A phenylalanine sits on one helix of our target, a DUF721 domain-containing protein, and both chains of the starting antibody Fv gather around its ring. Every structure here is a model, and every binding outcome is a prediction drawn from those models rather than a measurement.

The target: MLDGLLESVIAELGAGQKLAECRARMVWEEAVGPALAQHARPLRVRRGQLEIAVPSAVWRTQLSFMQQDIIARINQLLGSEVVKGLRLLNQTESEDV

The starting antibody: VH: QVQLVQSGGEVKKPGASVKVSCKASGYTPDISLSSWVRQAPGQGLEWMGWILVGHDFTNYEQKFQGRVTMTTDTSTGTAYMELRSLTSDDTAVYYCARSLYYEEPGRYSYTMDVWGQGTTVTVSS VL: DIQLTQSPDSLAVSLGERATINCKSSQSLFHSQHNVNILAWYQQKPGQPPKLLIYWASTRASGVPDRFSGSGSGTDFTLTISSLQAEDVAVYYCQQELQSPWTFGGGTKVDIK

Backbone model:
């Protein structure tokens, strides 16, 4: 009884976190605008890190200095502090979550 | 060698709007921010916001949110800052500045390295 | 928001002497990914736009004389003019670009004693 109830609460908490992470990826274009989104595509969220595919080294550098502003915009759209950081990856657009 | 040339000074009445232009000459930006800073008479520098040139990504200082709009026209190399619902507290010199966040080739610039000459906006009844 | 506090508000220094201006930030200005402090120093003379002197706390901008140097890290920063010249009479501002809103110090007026 106690183990099953505890497991159910943990599962609900885990599902809530995954939903919030999914929403973080979905609001990306609204957060950064469609033009910027052409240079950077969200992949997944892992341990509060939003992983972004950014094939261009120039754009990775630019986005790294805008990181705090991007995070603030995403979390404002989400209404909570889901994203703690950005991880900018040299991955091609052929890779999907 | 790179210059930012701003539009001329303006006198406005309270409640009006002003739109200041900032044209880059001798320059073709790759990736940059166009920043706007104002300075009231006898006062320090006040950051208003920035726009990523050629994109619709902006950050405005909270006190200007809802009153300011920053845009760029990459075909003319011009940035614009429009401030609406003017009051006498908006009397200032308005500067545009360029900020460069990327390396190319192996150079770094992370601050406002090129400034316009300033545009004096006077708001009086 | 990151607040920058400059000291002193004004400074009078004899020609050829050292001028020292301090800037204290309410939060660390260190950018861990690039291993730099995102703090700049500007010089502004009457009727002119600000001119960039120092970026990343300690890197001189192109064309800035060697007598200008920046130092410090984290929250405490210093601009030093090693041998003050007549043309150095101006107001000096520190500024952070680590995060929006970007903020300036209140300025330090430097005069000849």
């Amino acid at each position: 009884m106690l183990d099953g109830l505890l497991e159910s609460v943990i599962a609900e908490l885990g599902a809530g976190q995954k939903l919030a992470e999914c929403r973080a990826r979905m609001v990306w274009e609204e957060a950064v605008g469609p033009a910027l989104a052409q240079h950077a595509r969200p992949l997944r969220v892992r341990r509060g890190q939003l992983e972004i595919a950014v094939p261009s080294a120039v754009w990775r550098t630019q986005l790294s200095f805008m990181q705090q502003d991007i995070i603030a915009r995403i979390n404002q759209l989400l209404g909570s502090e889901v994203v703690k950081g950005l991880r900018l990856l040299n991955q091609t657009e052929s890779e999907d979550v | 060698q790179v210059q930012l040339v701003q539009s001329g000074g303006e006198v406005k009445k309270p409640g009006a709007s002003v739109k200041v232009s900032c044209k880059a000459s001798g320059y073709t930006p790759d990736i940059s921010l166009s920043s706007w800073v104002r300075q009231a008479p006898g006062q320090g520098l006040e950051w208003m916001g920035w726009i990523l040139v050629g994109h619709d990504f902006t950050n405005y200082e909270q006190k200007f949110q809802g009153r300011v709009t920053m845009t760029t026209d990459t075909s003319t190399g011009t940035a614009y800052m429009e401030l609406r619902s003017l009051t006498s507290d908006d009397t200032a010199v308005y500067y545009c500045a360029r900020s460069l966040y990327y390396e190319e080739p192996g150079r770094y610039s992370y601050t406002m390295d090129v400034w316009g000459q300033g545009t004096t906006v006077t708001v009086s009844s | 928001d990151i607040q920058l506090t400059q000291s002193p508000d004004s400074l009078a220094v004899s020609l050829g002497e050292r001028a020292t201006i301090n800037c204290k930030s309410s939060q660390s200005l260190f950018h861990s990914q690039h291993n730099v402090n995102i703090l700049a120093w500007y010089q502004q003379k009457p009727g002119q736009p600000p001119k960039l002197l120092i970026y990343w706390a300690s890197t001189r901008a192109s064309g800035v004389p060697d007598r200008f140097s920046g130092s410090g890290s984290g929250t405490d920063f210093t601009l030093t003019i090693s041998s003050l010249q007549a043309e150095d009479v101006a107001v000096y501002y520190c500024q952070q670009e680590l995060q929006s809103p970007w903020t300036f110090g209140g300025g330090t007026k430097v005069d000849i004693k």

Numbering runs sequentially along each chain. Antibody residues are always marked heavy or light, and unmarked residues belong to the target.

That phenylalanine is F65, touched by heavy Y101 and Y110 and by light H31, H34 and I38. The heavy chain's CDR-H2 loop covers a largely greasy patch formed by A35, L36, W59, M66 and I70. Polar S64, Q67, D69 and R73 supply hydrogen bonds. The starting antibody is our first running best, and each design is built on, and compared with, the running best of the moment.

The first design, heavy D56->E / heavy T58->V / light H34->S, comes out behind in the prediction. Light S34 still touches F65 but loses the histidine's hydrogen bond to S64, perhaps for lack of reach. Heavy E56 finds no lasting partner, while heavy V58 keeps its bond to R73, which runs through the backbone.

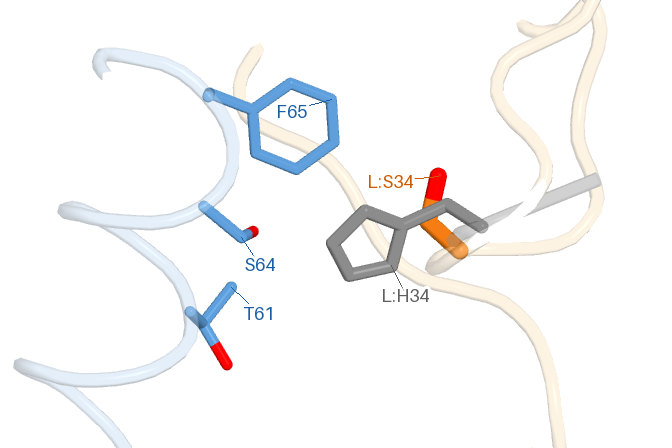
Light H34->S beside T61, S64 and F65, with the old side chain gray, the new one orange and the target's residues blue. Dashes in these pictures mark polar contacts in a single prediction; the text goes by what most predictions agree on, which may be fewer bonds.

Heavy I31->F / heavy D56->W / light H31->N is less likely to bind, by the model. In CDR-H1, heavy F31 retains V58 and W59 but lets go of Q62, and heavy W56 only grazes P34. Light N31 gives up both the packing on F65 and a hydrogen bond to the S64 backbone. New contacts elsewhere apparently do not compensate.

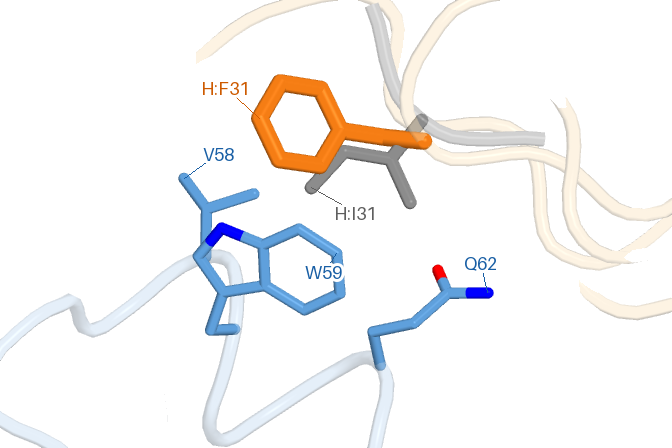
Heavy I31->F with V58, W59 and Q62.

With heavy L52->S / heavy F57->I / heavy N59->Q, the prediction falls far behind, and the model cannot place the antibody with confidence. Heavy L52 normally rests on W59 and Q62, and heavy F57 spans L36, M66, I70 and R73. Shrinking both plausibly strips too much hydrophobic surface from CDR-H2.

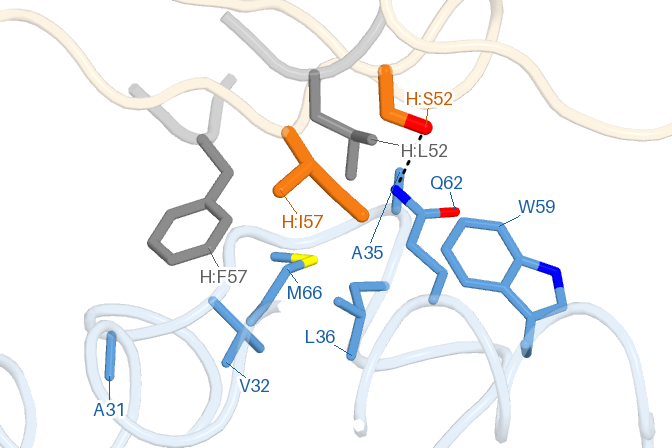
Heavy F57->I / heavy L52->S among A31, V32, A35, L36, W59, Q62 and M66.

Heavy Y101->F / light S100->T is predicted to be deleterious. Both changes look conservative, yet the CDR-H3 ring moves from F65 to V58 and Q62, and in CDR-L3, light T100 loses the serine's side-chain and backbone hydrogen bonds to D69. Either could account for the result.

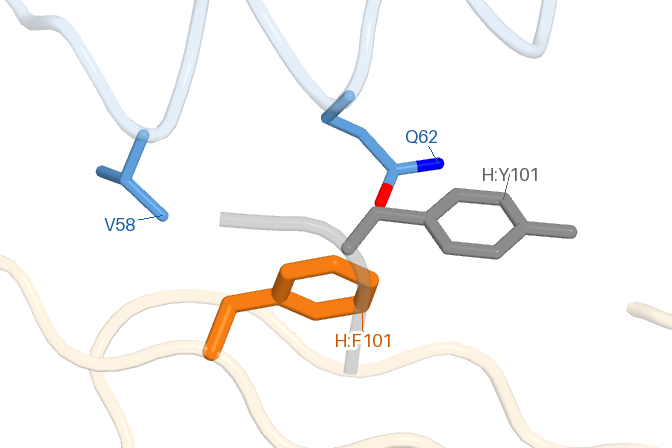
Heavy Y101->F near V58 and Q62, with the old binder laid onto the new pose.

Heavy H55->Y / heavy F57->Y comes out ahead in the prediction. Heavy Y55 keeps the histidine's contacts with A35 and W59, extends to L36 and H39, and hydrogen-bonds to H39. Heavy Y57 trades L36 for V32 and bonds to R73. Tyrosine can cover greasy surface while offering a hydroxyl to a polar neighbor, which seems to suit this patch. Both changes enter the running best.

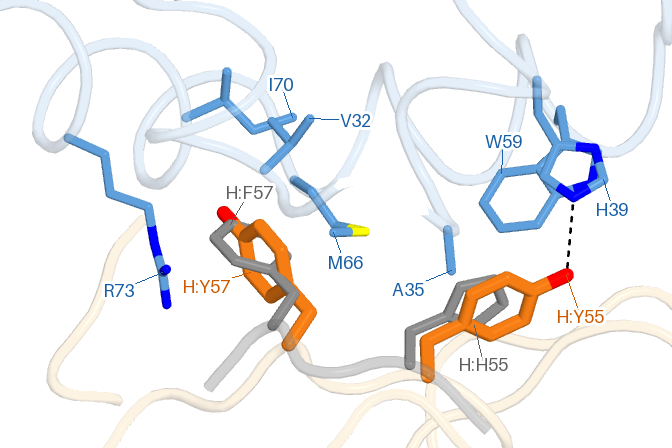
Heavy F57->Y / heavy H55->Y against V32, A35, H39, W59, M66, I70 and R73.

The model rates heavy L33->N / heavy T58->Q as about neutral, so neither is kept. Heavy N33 turns a faint touch on Q62 into a hydrogen bond, which may only repay the cost of pulling polar groups out of water. Heavy Q58 holds R73 through its backbone, just as threonine and valine do.

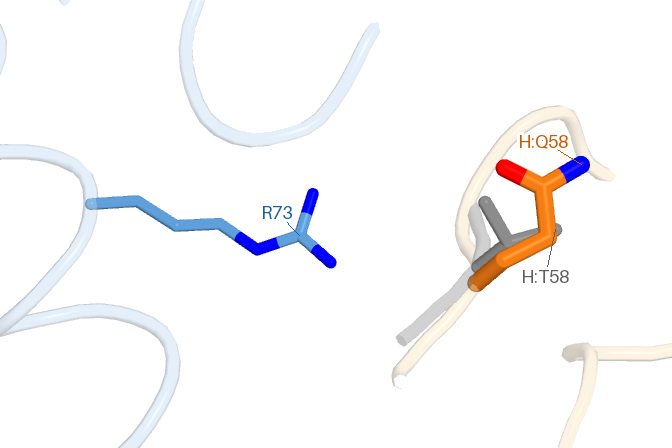
Heavy T58->Q next to R73.

Heavy Y55->E / heavy Y57->F is much less likely to bind, by the model, which finds no reliable pose. The starting antibody docks with phenylalanine at heavy 57, so suspicion falls on the glutamate. It replaces a ring lying across A35, L36 and W59 with a charge that would be costly to bury there.

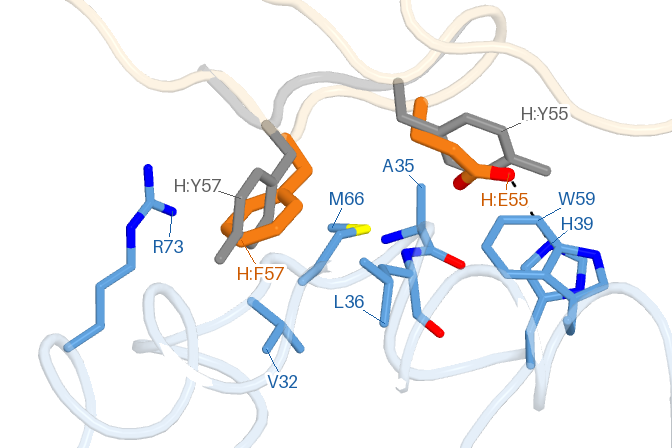
Heavy Y57->F / heavy Y55->E with V32, A35, L36, H39, W59, M66 and R73.

Next, heavy Y55->F / heavy Y57->I / light Q33->R is predicted to be strongly deleterious, again leaving the pose uncertain. The hydroxyls that bond to H39 and R73 are gone, and a long cation replaces a glutamine that only brushes S64 and Q67. Both designs with isoleucine at heavy 57 lose their pose, hinting that a ring matters there, though neither tests it alone.

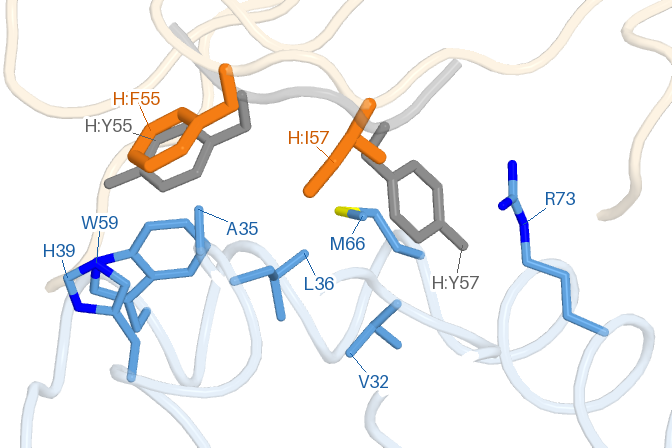
Heavy Y57->I / heavy Y55->F near V32, A35, L36, H39, W59, M66 and R73, with the variant laid onto the earlier design's pose.

Light L98->I / light S100->E lands far behind in the prediction. Light 98 skims Q68 with either side chain. Light S100 is only loosely in touch with D69 in the running best, but glutamate puts a negative charge close to that aspartate, making repulsion the likely explanation.

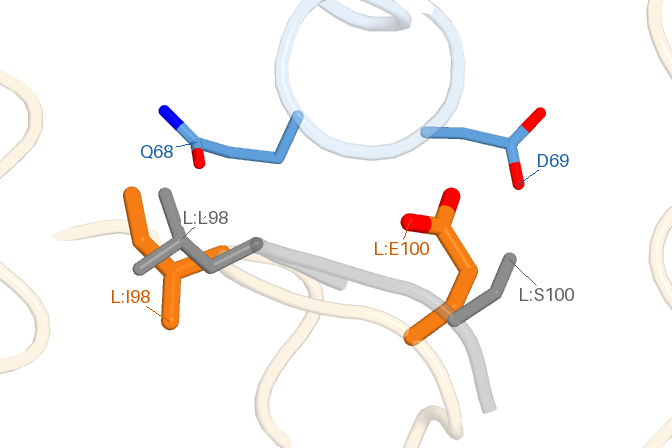
Light S100->E / light L98->I facing Q68 and D69.

Heavy Y57->F / heavy N59->V / heavy Y101->R is more likely to bind, by the model. Heavy F57 forfeits the hydrogen bond to R73 but spreads onto A31 and D69, so the hydroxyl looks dispensable. Heavy V59 packs against D69 where asparagine bonded to it. Heavy R101 merely grazes Q62, like the tyrosine before it, and heavy E103 picks up V58. Broader packing may explain the gain, and all three changes carry forward.

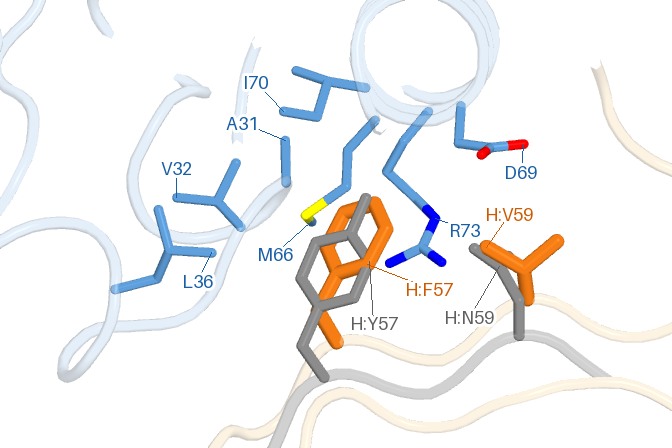
Heavy Y57->F / heavy N59->V among A31, V32, L36, M66, D69, I70 and R73.

In CDR-H3, heavy L100->Y / heavy R101->Y / heavy T111->G is predicted to be beneficial. Heavy Y100 reaches F65, giving it an aromatic partner where leucine made no lasting contact. Heavy Y101 and G111 stay off the target, though they may reshape the loop: heavy Y102 takes over V58 from heavy E103. Heavy W50 also gains D69. This becomes the running best.

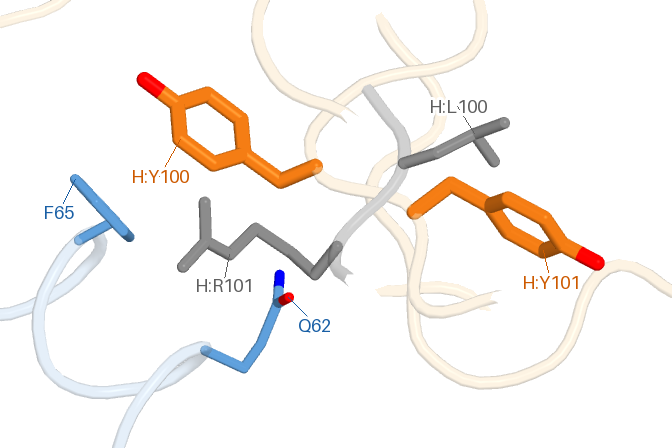
Heavy L100->Y / heavy R101->Y near Q62 and F65, with the old binder laid onto the new pose.

Heavy Y100->D / light H34->N comes out behind in the prediction. Light N34 preserves both the bond to S64 and the packing on F65, whereas heavy D100 drops away from F65. Other contacts shuffle, with heavy W50 leaving D69, heavy L52 leaving M66 and heavy Y102 leaving V58. The missing ring is the more likely cause.

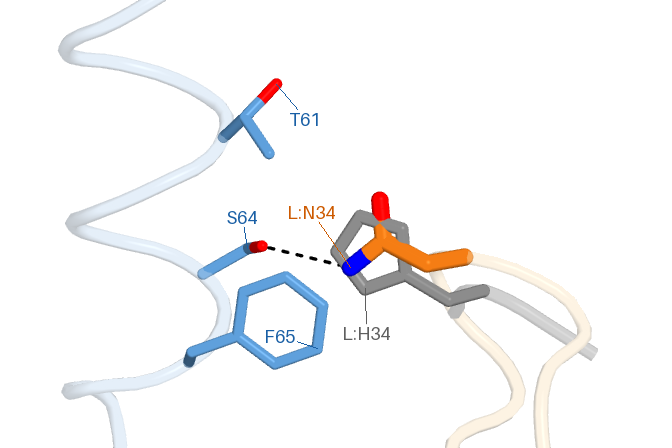
Light H34->N beside T61, S64 and F65.

Heavy L52->F / heavy Y108->N leaves the prediction essentially level, and the running best stands. Heavy F52 adds Q62 to the leucine's contacts with L36, W59 and M66. Heavy N108 loses the tyrosine's bond to Q62 and most of its hold on T61. A gain and a loss may be cancelling.

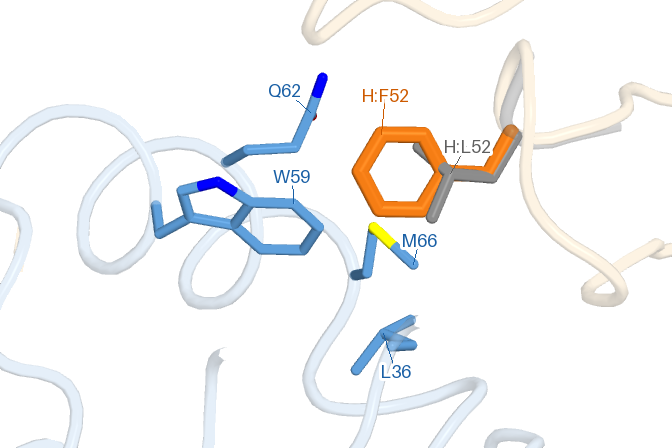
Heavy L52->F against L36, W59, Q62 and M66.

For heavy L33->Q / heavy V59->S / heavy Y102->T, the model makes binding less likely. Heavy Q33 stays marginal at Q62, and heavy T102 scarcely reaches V58. Heavy S59 exchanges packing for a hydrogen bond to D69, while heavy W50 slips off that residue. The new bond seems a poor trade for the lost packing.

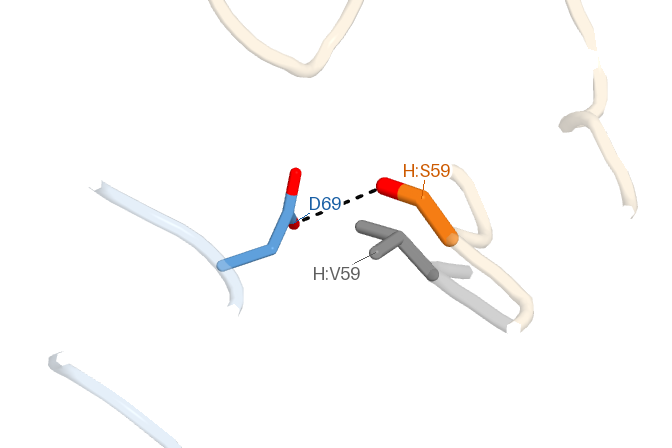
Heavy V59->S next to D69.

Heavy Y102->D / heavy Y110->F / light S100->T is predicted to be deleterious. Heavy F110 still meets F65, and light T100 this time bonds to D69 and packs against it. But heavy D102 abandons the nonpolar V58, heavy Y100 comes off F65 and heavy W50 off D69. Those losses appear to outweigh several new light-chain contacts.

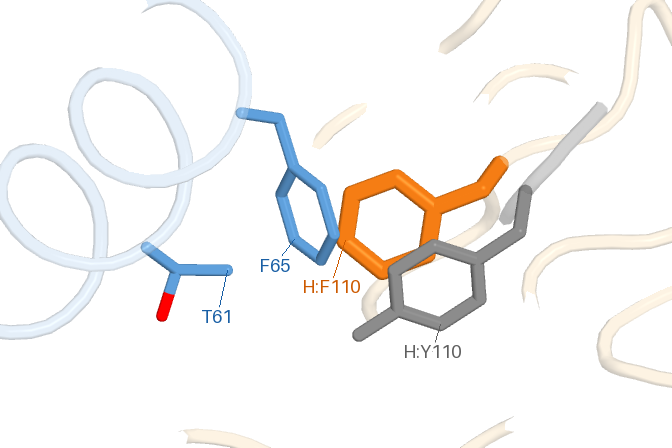
Heavy Y110->F with T61 and F65.

Heavy W50->M / heavy Y108->W finishes behind in the prediction. Heavy M50 loses the tryptophan's contact with M66 and hardly reaches D69, suggesting that a broad ring fills this space better. Heavy W108 packs on V58, T61 and Q62 but lacks the tyrosine's hydrogen bond, although the heavy Y100 backbone now bonds to Q62.

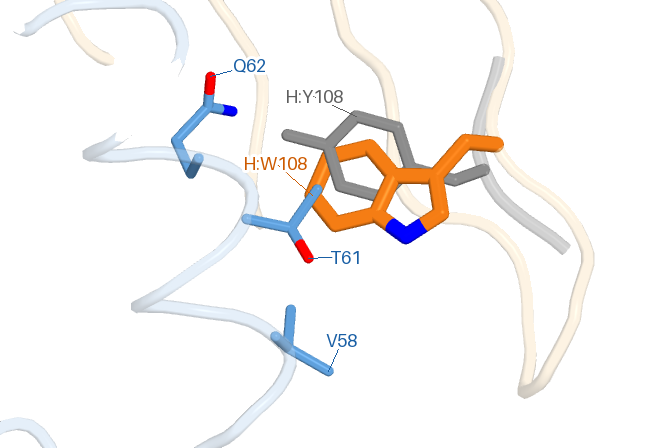
Heavy Y108->W against V58, T61 and Q62.

The best design overall is the one reached with heavy L100->Y / heavy R101->Y / heavy T111->G. It comes out far ahead of the start in the prediction, with a confidently modeled interface. Since heavy 57 and 101 return to their original residues, its net changes are heavy H55->Y / heavy N59->V / heavy L100->Y / heavy T111->G.

Its sequence: VH: QVQLVQSGGEVKKPGASVKVSCKASGYTPDISLSSWVRQAPGQGLEWMGWILVGYDFTVYEQKFQGRVTMTTDTSTGTAYMELRSLTSDDTAVYYCARSYYYEEPGRYSYGMDVWGQGTTVTVSS VL: DIQLTQSPDSLAVSLGERATINCKSSQSLFHSQHNVNILAWYQQKPGQPPKLLIYWASTRASGVPDRFSGSGSGTDFTLTISSLQAEDVAVYYCQQELQSPWTFGGGTKVDIK

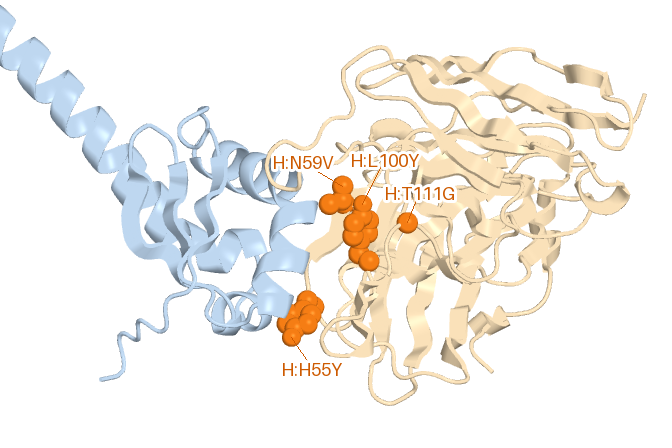
The whole final complex, with the target pale blue, the binder pale orange and the side chains that differ from the start as orange spheres.

What the predictions favor against this target is broad, mostly aromatic packing, edged with hydrogen bonds. In CDR-H2, that means tryptophan at heavy 50 on M66, leucine or perhaps phenylalanine at heavy 52 on W59, tyrosine at heavy 55 reaching H39, a ring at heavy 57 over M66 and I70, and valine at heavy 59 against D69. Heavy 58 bonds to R73 through its backbone with every side chain tried.

Around F65, they favor rings at heavy 100 and 110 and histidine at light 31, with a side chain at light 34 that can also bond to S64. Heavy I31, Y102 and Y108 cover the stretch from V58 to Q62, while light Q33 bonds to Q67 and a small, neutral light S100 to D69.

The predictions argue against shrinking the CDR-H2 core, putting acids at heavy 55, 100 or 102 where they face nonpolar surface, and bringing a negative charge up to D69. Because the changes come in groups, these preferences are inferences, firmest where several designs agree.